# Side-chain substitutions in a minibinder against WhiE protein I

The target was bacterial WhiE protein I: MSVSEVETPGGGLRILFFARVAEGGEADFLAAYERIRHKVAQAPGHVLDQLCQSPVDPREWLITSEWETPAHYQTWANGHRFSELSDPIVETTVSREHRPYLVRRSTT

The starting minibinder was: MMTFDEAKEVLDEVVKENPDLTPEQKIALFFFFFEHFFDKYPGGKYKVSKEELKKALEEAVKRLKQ

The two are predicted to dock like this:
Amino acid sequence: MSVSEVETPGGGLRILFFARVAEGGEADFLAAYERIRHKVAQAPGHVLDQLCQSPVDPREWLITSEWETPAHYQTWANGHRFSELSDPIVETTVSREHRPYLVRRSTT
Amino acid sequence: MMTFDEAKEVLDEVVKENPDLTPEQKIALFFFFFEHFFDKYPGGKYKVSKEELKKALEEAVKRLKQ
């Protein structure tokens, strides 16, 4: 390990993907997520992926992902055809929203 | 009318034509695209032409570079 390596503070990208799952679509939505989750996790610079469900409104779901840098995400995104990943999600949801955030501080 | 994949190809072309975009600017442009072509996607093919999409993306790039 090189002692000269320095991590740049606040370099990460976090993406929040909110989805309202269609009535009767939960199983297909979960299956769509399962098909991609491990492939994405292997991408260079991928840090974390979590599938979350609202305890207040069970049809409201959140997929949150974190990448070491915006460039890592962009490289992965440009290396894949999004329709293969996204079409099952579109078919099982009635509304969707992405919110990208640059990570400025992290506490572990 | 075009598919999501065809719309994404137009986005990729605009990014390639603007190599001076920073990684943060590319993300902003990418999610501007996602808002219109994935988040609000009604299903089926998009009514916007490739030329109309390219013009909109070029305008967004212009604003991002200010």

Every structure and effect described here came from computational prediction, and none was measured.

## The helical binding face and its adjoining loop

When it came to Y41F, the first trial, predicted binding got worse. In the starting design, Tyr41 lay in the loop after binder helix 2, where it rested against target Val90 and made a backbone hydrogen bond to target Arg96. The variant could not be placed reliably on the target. Phenylalanine lacks only the hydroxyl group, so the old contacts did not readily explain the loss, and the starting design remained the parent.

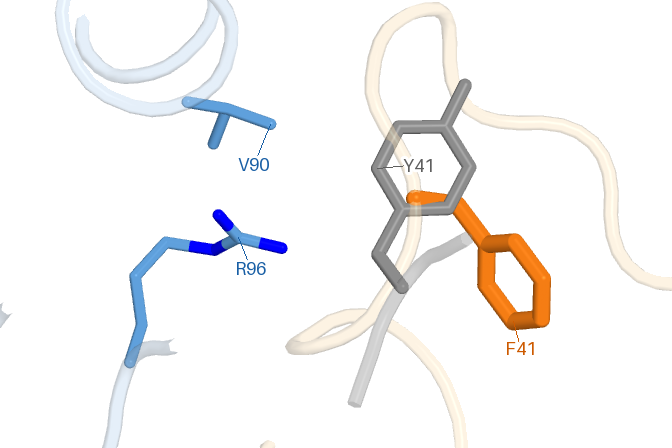
Y41F beside target Val90 and Arg96, with the old side chain in gray, the new one in orange and target residues in blue. Each close-up shows one of several predicted models, with close polar atoms joined by dashes; the text counts only contacts that most of the models share.

The second trial, F4M, gave predicted binding that was probably indistinguishable from the parent's. Phe4, in binder helix 1, had lain against target Phe82 and Ser83. Methionine kept only the Phe82 contact, and binder Phe38 lost its backbone hydrogen bond to target Arg96. A flexible nonpolar chain apparently served about as well as a ring, but the substitution was not adopted in this trial.

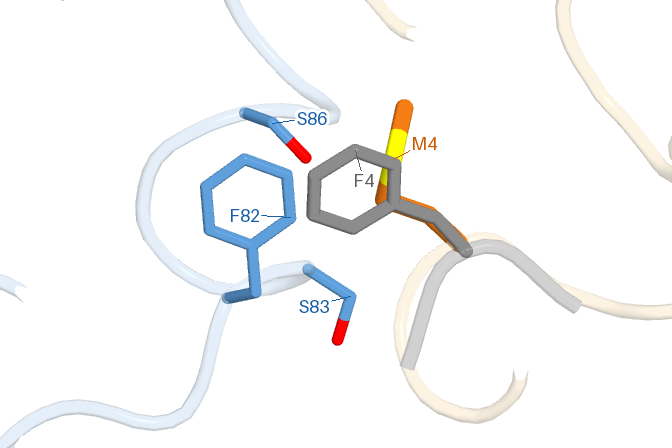
F4M with target Phe82, Ser83 and Ser86.

Introduced together, P23N, F38V and D39Y produced a large loss in predicted binding. All lay in binder helix 2, where Pro23 had only grazed the target. Binder Phe38 had nestled among target Phe17, Ser86, Ile89, Val90, Arg96 and His98, while binder Asp39 had hydrogen-bonded to the backbone and side chain of that histidine. No dependable complex emerged. A shrunken nonpolar anchor and a missing carboxylate were both plausible causes.

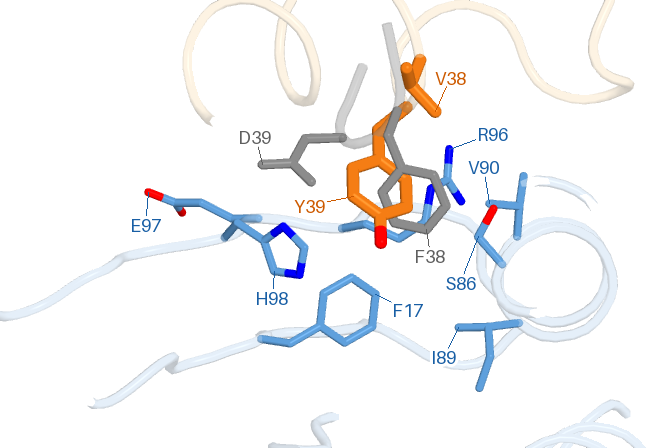
F38V and D39Y among target Phe17, Val90, Arg96, His98 and their neighbors.

With F31L, modelled binding got much worse. Phe31, in binder helix 2, had sat among target Ile15, Tyr73, His98 and Pro100, and the variant had no well-defined position on the target. Because leucine is also hydrophobic, this single substitution suggested that the site needed the reach or flat face of an aromatic ring.

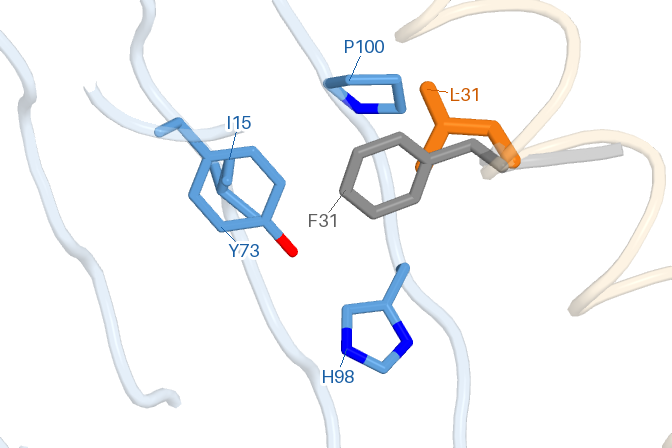
F31L overlaid on the parent complex, with target Ile15, Tyr73, His98 and Pro100.

The F38L variant was predicted to bind more loosely than the parent. Its placement was uncertain, but leucine probably could not fill the space that binder Phe38 had occupied between the target's helical residues Ser86, Ile89 and Val90 and its strand residues Phe17, Arg96 and His98. The penalty was smaller than for the same exchange at binder position 31.

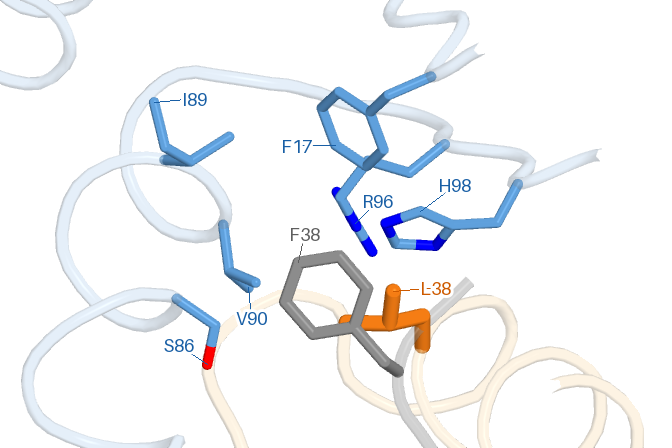
F38L with target Phe17, Ser86, Ile89, Val90, Arg96 and His98.

Made together in the parent, F4M, I27L and F34K produced a large gain in predicted binding. Binder Met4 now touched target Phe82, Asp87 and Val90. In binder helix 2, Leu27 kept the contact with target Pro70 but gave up Leu13 and Tyr73, and Lys34 lay against target Phe82 and His98, as the phenylalanine had. Lysine can pack through its methylene groups while leaving its charge in water, which may have suited this site.

Elsewhere, binder Phe30 gained target Gln74, binder Phe38 exchanged target Phe17 for Phe82, and the backbone hydrogen bond to target Arg96 passed from binder Phe38 to Asp39. F4M alone had been neutral, so the gain presumably required at least one of the other substitutions, though neither could be singled out. All three were carried forward in the new parent.

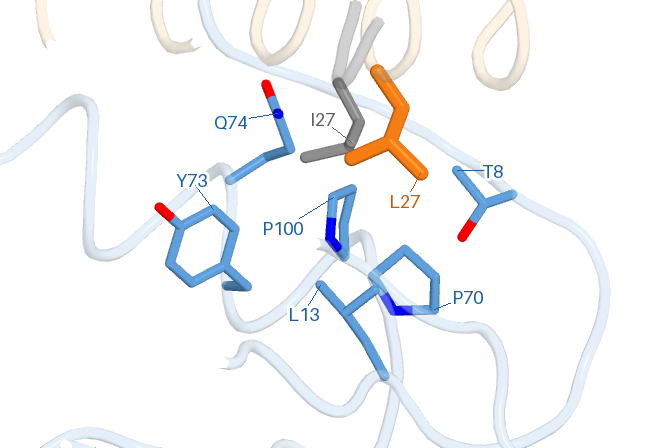
I27L with nearby target residues, including Leu13, Pro70 and Tyr73.

## The polar contacts and the interface rim

When M4Q, E9H and K34N were combined, predicted binding got much worse. Binder Glu9 had made no lasting contact, whereas binder Met4 and Lys34 had both leaned on target Phe82. The variant could not be positioned with confidence. Polar amides may have been poor replacements for the hydrocarbon surface against that ring, although an effect of the histidine could not be excluded.

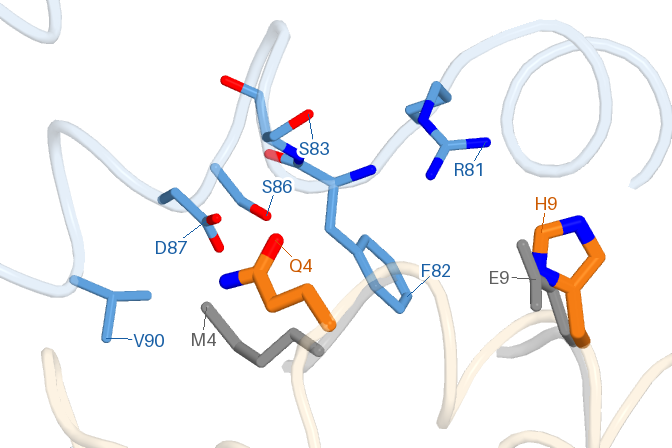
M4Q and E9H overlaid on the parent complex, near target Arg81, Phe82, Asp87 and Val90.

The variant carrying L27E, K34F and Y41F was computed to bind far more loosely than the parent. It yielded no reliable complex to inspect. Glutamate put a charge where binder Leu27 had met nonpolar target Pro70, K34F undid part of the earlier combination, and Y41F had already been unfavorable in the starting design. Any of these could have contributed.

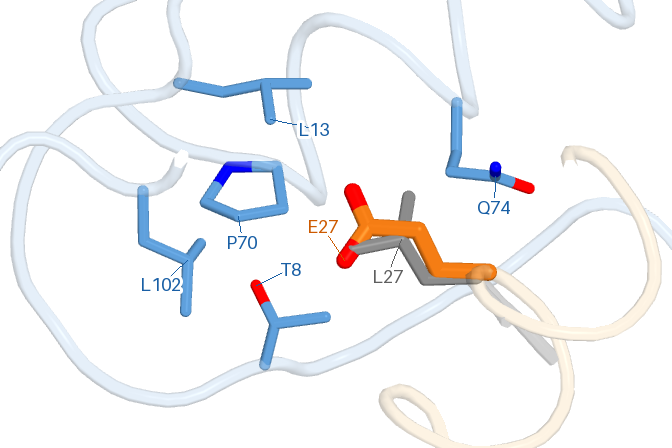
L27E overlaid on the parent complex, near target Leu13, Pro70, Gln74 and Leu102.

Introducing D5E, P23A and D39K produced a large loss in expected binding. Binder Pro23 had no stable partner, but binder Asp5 had formed a salt bridge with target Arg81 and hydrogen bonds to the Phe82 and Ser83 backbone and the Ser83 side chain. Glutamate keeps the charge but may have been too long for that arrangement. Lysine, in turn, could not accept hydrogen bonds from target His98 as binder Asp39 could. The variant's placement was too uncertain to check either explanation.

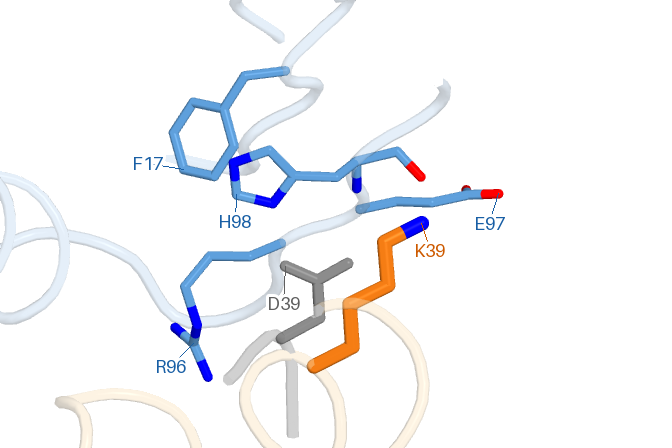
D39K overlaid on the parent complex, with target Phe17, Arg96, Glu97 and His98.

With P42N alone, predicted binding got much worse. Pro42, in the binder loop, had only brushed target Arg96, and asparagine made no persistent contact, so the contacts did not account for so large an effect. Proline restricts the backbone and may have helped to hold the loop and the end of helix 2 in shape.

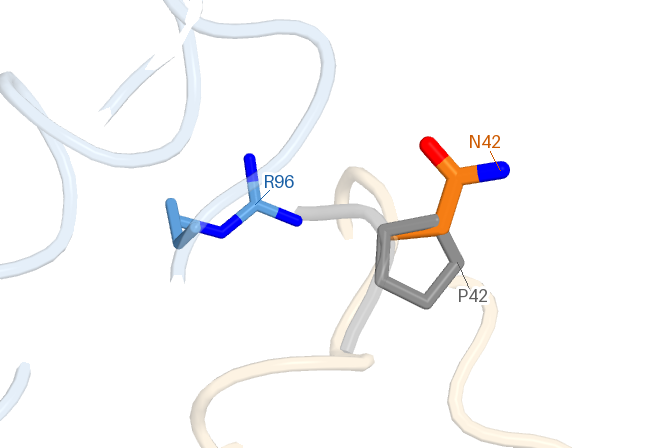
P42N beside target Arg96.

## The aromatic center of helix 2

The combination of D12N, K16A and F30S gave far looser predicted binding than the parent. In binder helix 1, position 12 still only skimmed target Asn78, and position 16 remained without a regular partner. Binder Phe30 had covered target Tyr73 and Gln74, whereas serine scarcely reached Gln74. Binder Lys8 also traded its hydrogen bond to target Asn78 for one to the Ala77 backbone, and binder Lys34 left target Phe82. Removal of the ring was the likeliest cause, but it was not tested alone.

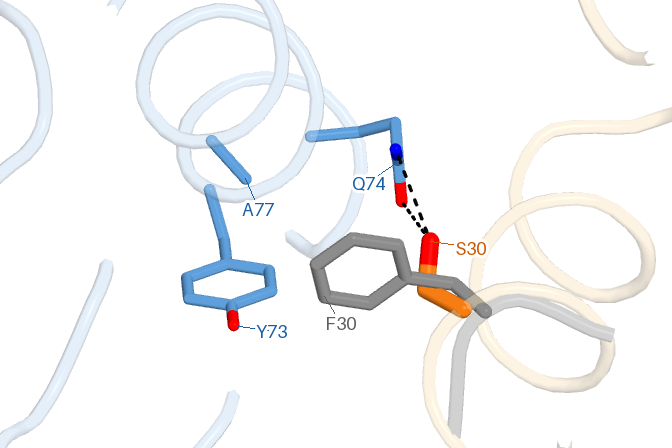
F30S with target Tyr73, Gln74 and Ala77.

Placed in the parent, P23S, F30I and F31L produced a large drop in modelled binding. Binder position 23 still made no consistent contact. Binder Ile30 kept target Gln74 and binder Leu31 kept target Pro100, but neither reached target Tyr73, and Leu31 also lost target Ile15. This thinner packing agreed with the earlier F31L trial and suggested that branched aliphatic chains were poor substitutes for the pair of rings.

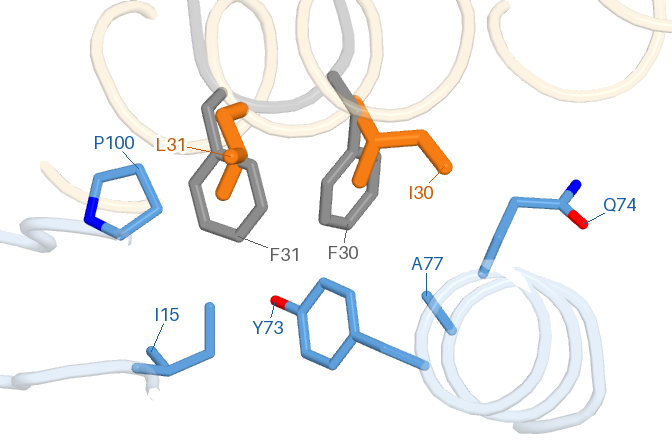
F30I and F31L with target Ile15, Tyr73, Gln74, Ala77 and Pro100.

As for L27E, F30Q and D39N, predicted binding got much worse. The first two put polar groups where the binder had offered nonpolar surface to target Pro70 and Tyr73. The third kept the size of binder Asp39 but replaced an accepting oxygen with a donating amide group beside target His98. No trustworthy bound structure was obtained, and the effects could not be separated.

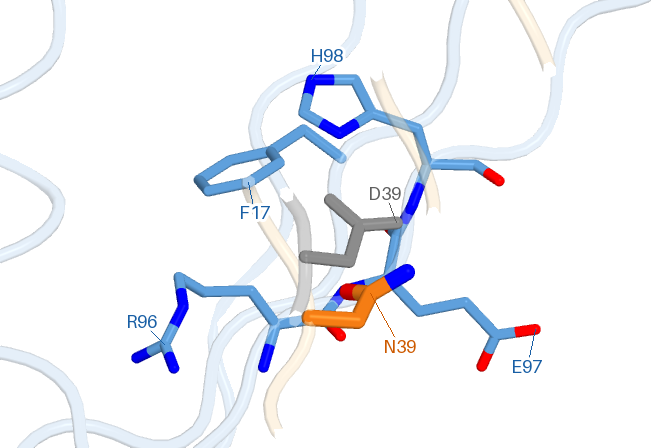
D39N overlaid on the parent complex, with target Phe17, Arg96, Glu97 and His98.

A variant with L27K, F31A and K34R was expected to bind far more weakly than the parent. Its position on the target was unresolved. Alanine removed the ring that had met target Ile15, Tyr73 and Pro100, a likely liability where even leucine had fallen short. The new charge near target Pro70 and the bulkier arginine near target Phe82 may also have mattered.

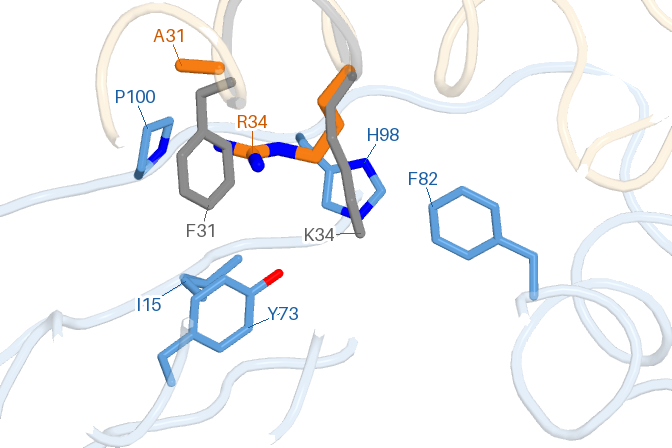
F31A and K34R overlaid on the parent complex, with target Ile15, Tyr73, Phe82, His98 and Pro100.

## The target surface from Tyr73 to Phe82

Introduced into the parent, E9D produced a gain in predicted binding. Glu9, in binder helix 1, had lacked a steady partner, but aspartate formed a salt bridge with target Arg81. Binder Asp5 added a backbone hydrogen bond to the same arginine, while binder Phe38 lost its contact with target Ser86. Since the charge was unchanged, the shorter, less flexible side chain probably held its carboxylate in a more useful place. This variant became the parent.

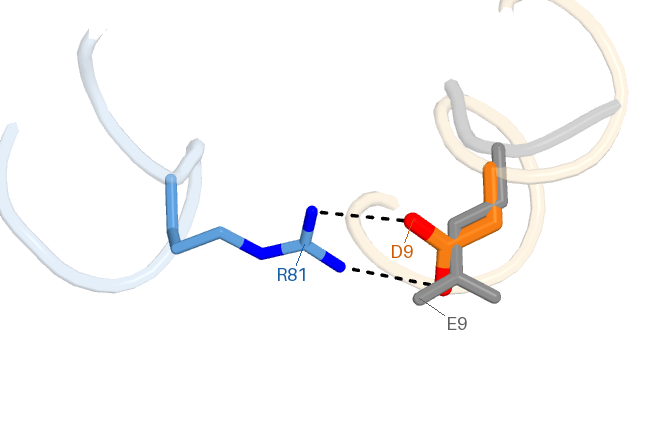
E9D beside target Arg81.

With F30D, Y41L and P42N, computed binding got much worse. Binder Phe30 had spanned target Tyr73, Gln74 and Ala77, whereas aspartate made only a glancing contact with Tyr73. Binder Leu41 gained packing against target Val90 and a backbone hydrogen bond to target Arg96, but binder Asp39 lost its own bond to that arginine. The new contacts evidently did not compensate, and P42N had already been costly by itself.

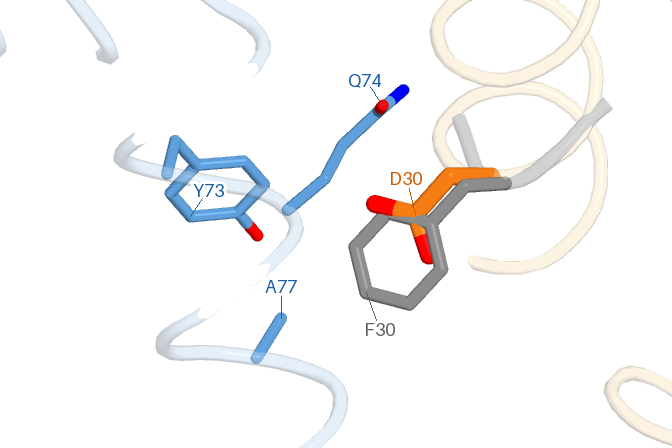
F30D with target Tyr73, Gln74 and Ala77.

The trial of K8M, Y41L and P42N gave much looser predicted binding than the parent. Binder Lys8 had lain along target Phe82 and hydrogen-bonded to target Asn78, and methionine could imitate only the packing. However, the variant had no clear binding mode and again carried P42N, so the loss could not be assigned to that hydrogen bond.

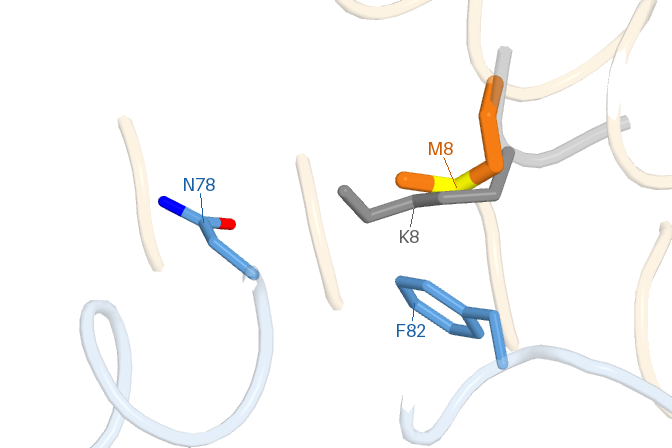
K8M with target Asn78 and Phe82.

On its own, F33V produced a large loss in predicted binding. Valine, in binder helix 2, still touched target Phe82, but binder Lys34 and Phe38 no longer did. New contacts, including binder Leu27 with target Tyr73 and binder Phe30 with target Phe82, did not make up the difference. The larger ring may have organized its neighbors, and valine's low helix propensity may have added to the cost.

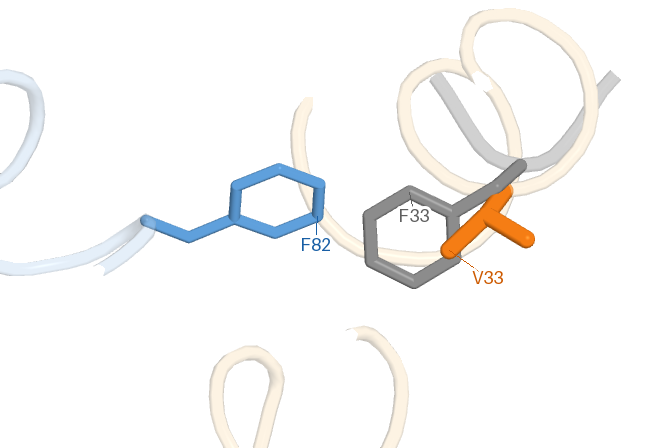
F33V beside target Phe82.

## The whole interface

The best design carried F4M, E9D, I27L and F34K. Its interface was modelled with confidence, and it was predicted to bind far better than the starting design.

Its sequence was: MMTMDEAKDVLDEVVKENPDLTPEQKLALFFFFKEHFFDKYPGGKYKVSKEELKKALEEAVKRLKQ

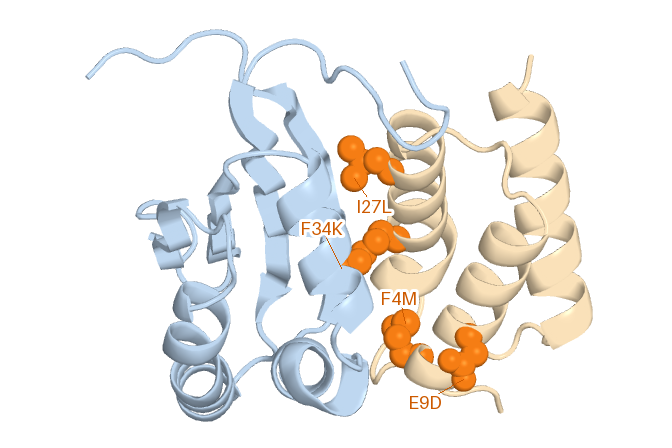
The final complex, with the target in pale blue, the binder in pale orange and side chains that differ from the start as orange spheres.

The predictions favored an aromatic face on binder helix 2. Single substitutions supported Phe31 against target Ile15, Tyr73, His98 and Pro100, Phe33 against target Phe82, and Phe38 near target Val90 and His98. Support for binder Phe30, over target Tyr73 and Gln74, came only from combined substitutions. Binder Met4, Leu27 and Lys34 were favored as a set, presenting aliphatic surface to target Phe82, Pro70 and His98.

Around this face, the predictions favored short acidic side chains: binder Asp9 at target Arg81 and, on less direct evidence, binder Asp5 at target Arg81 and Ser83 and binder Asp39 at target His98. The best design also retained Lys8 beside target Asn78, along with its own loop residues Tyr41 and Pro42. The changes to avoid, by these predictions, were shrinking the phenylalanines retained on helix 2, replacing that loop tyrosine or proline, and probably disturbing the aspartates or putting a charge against target Pro70.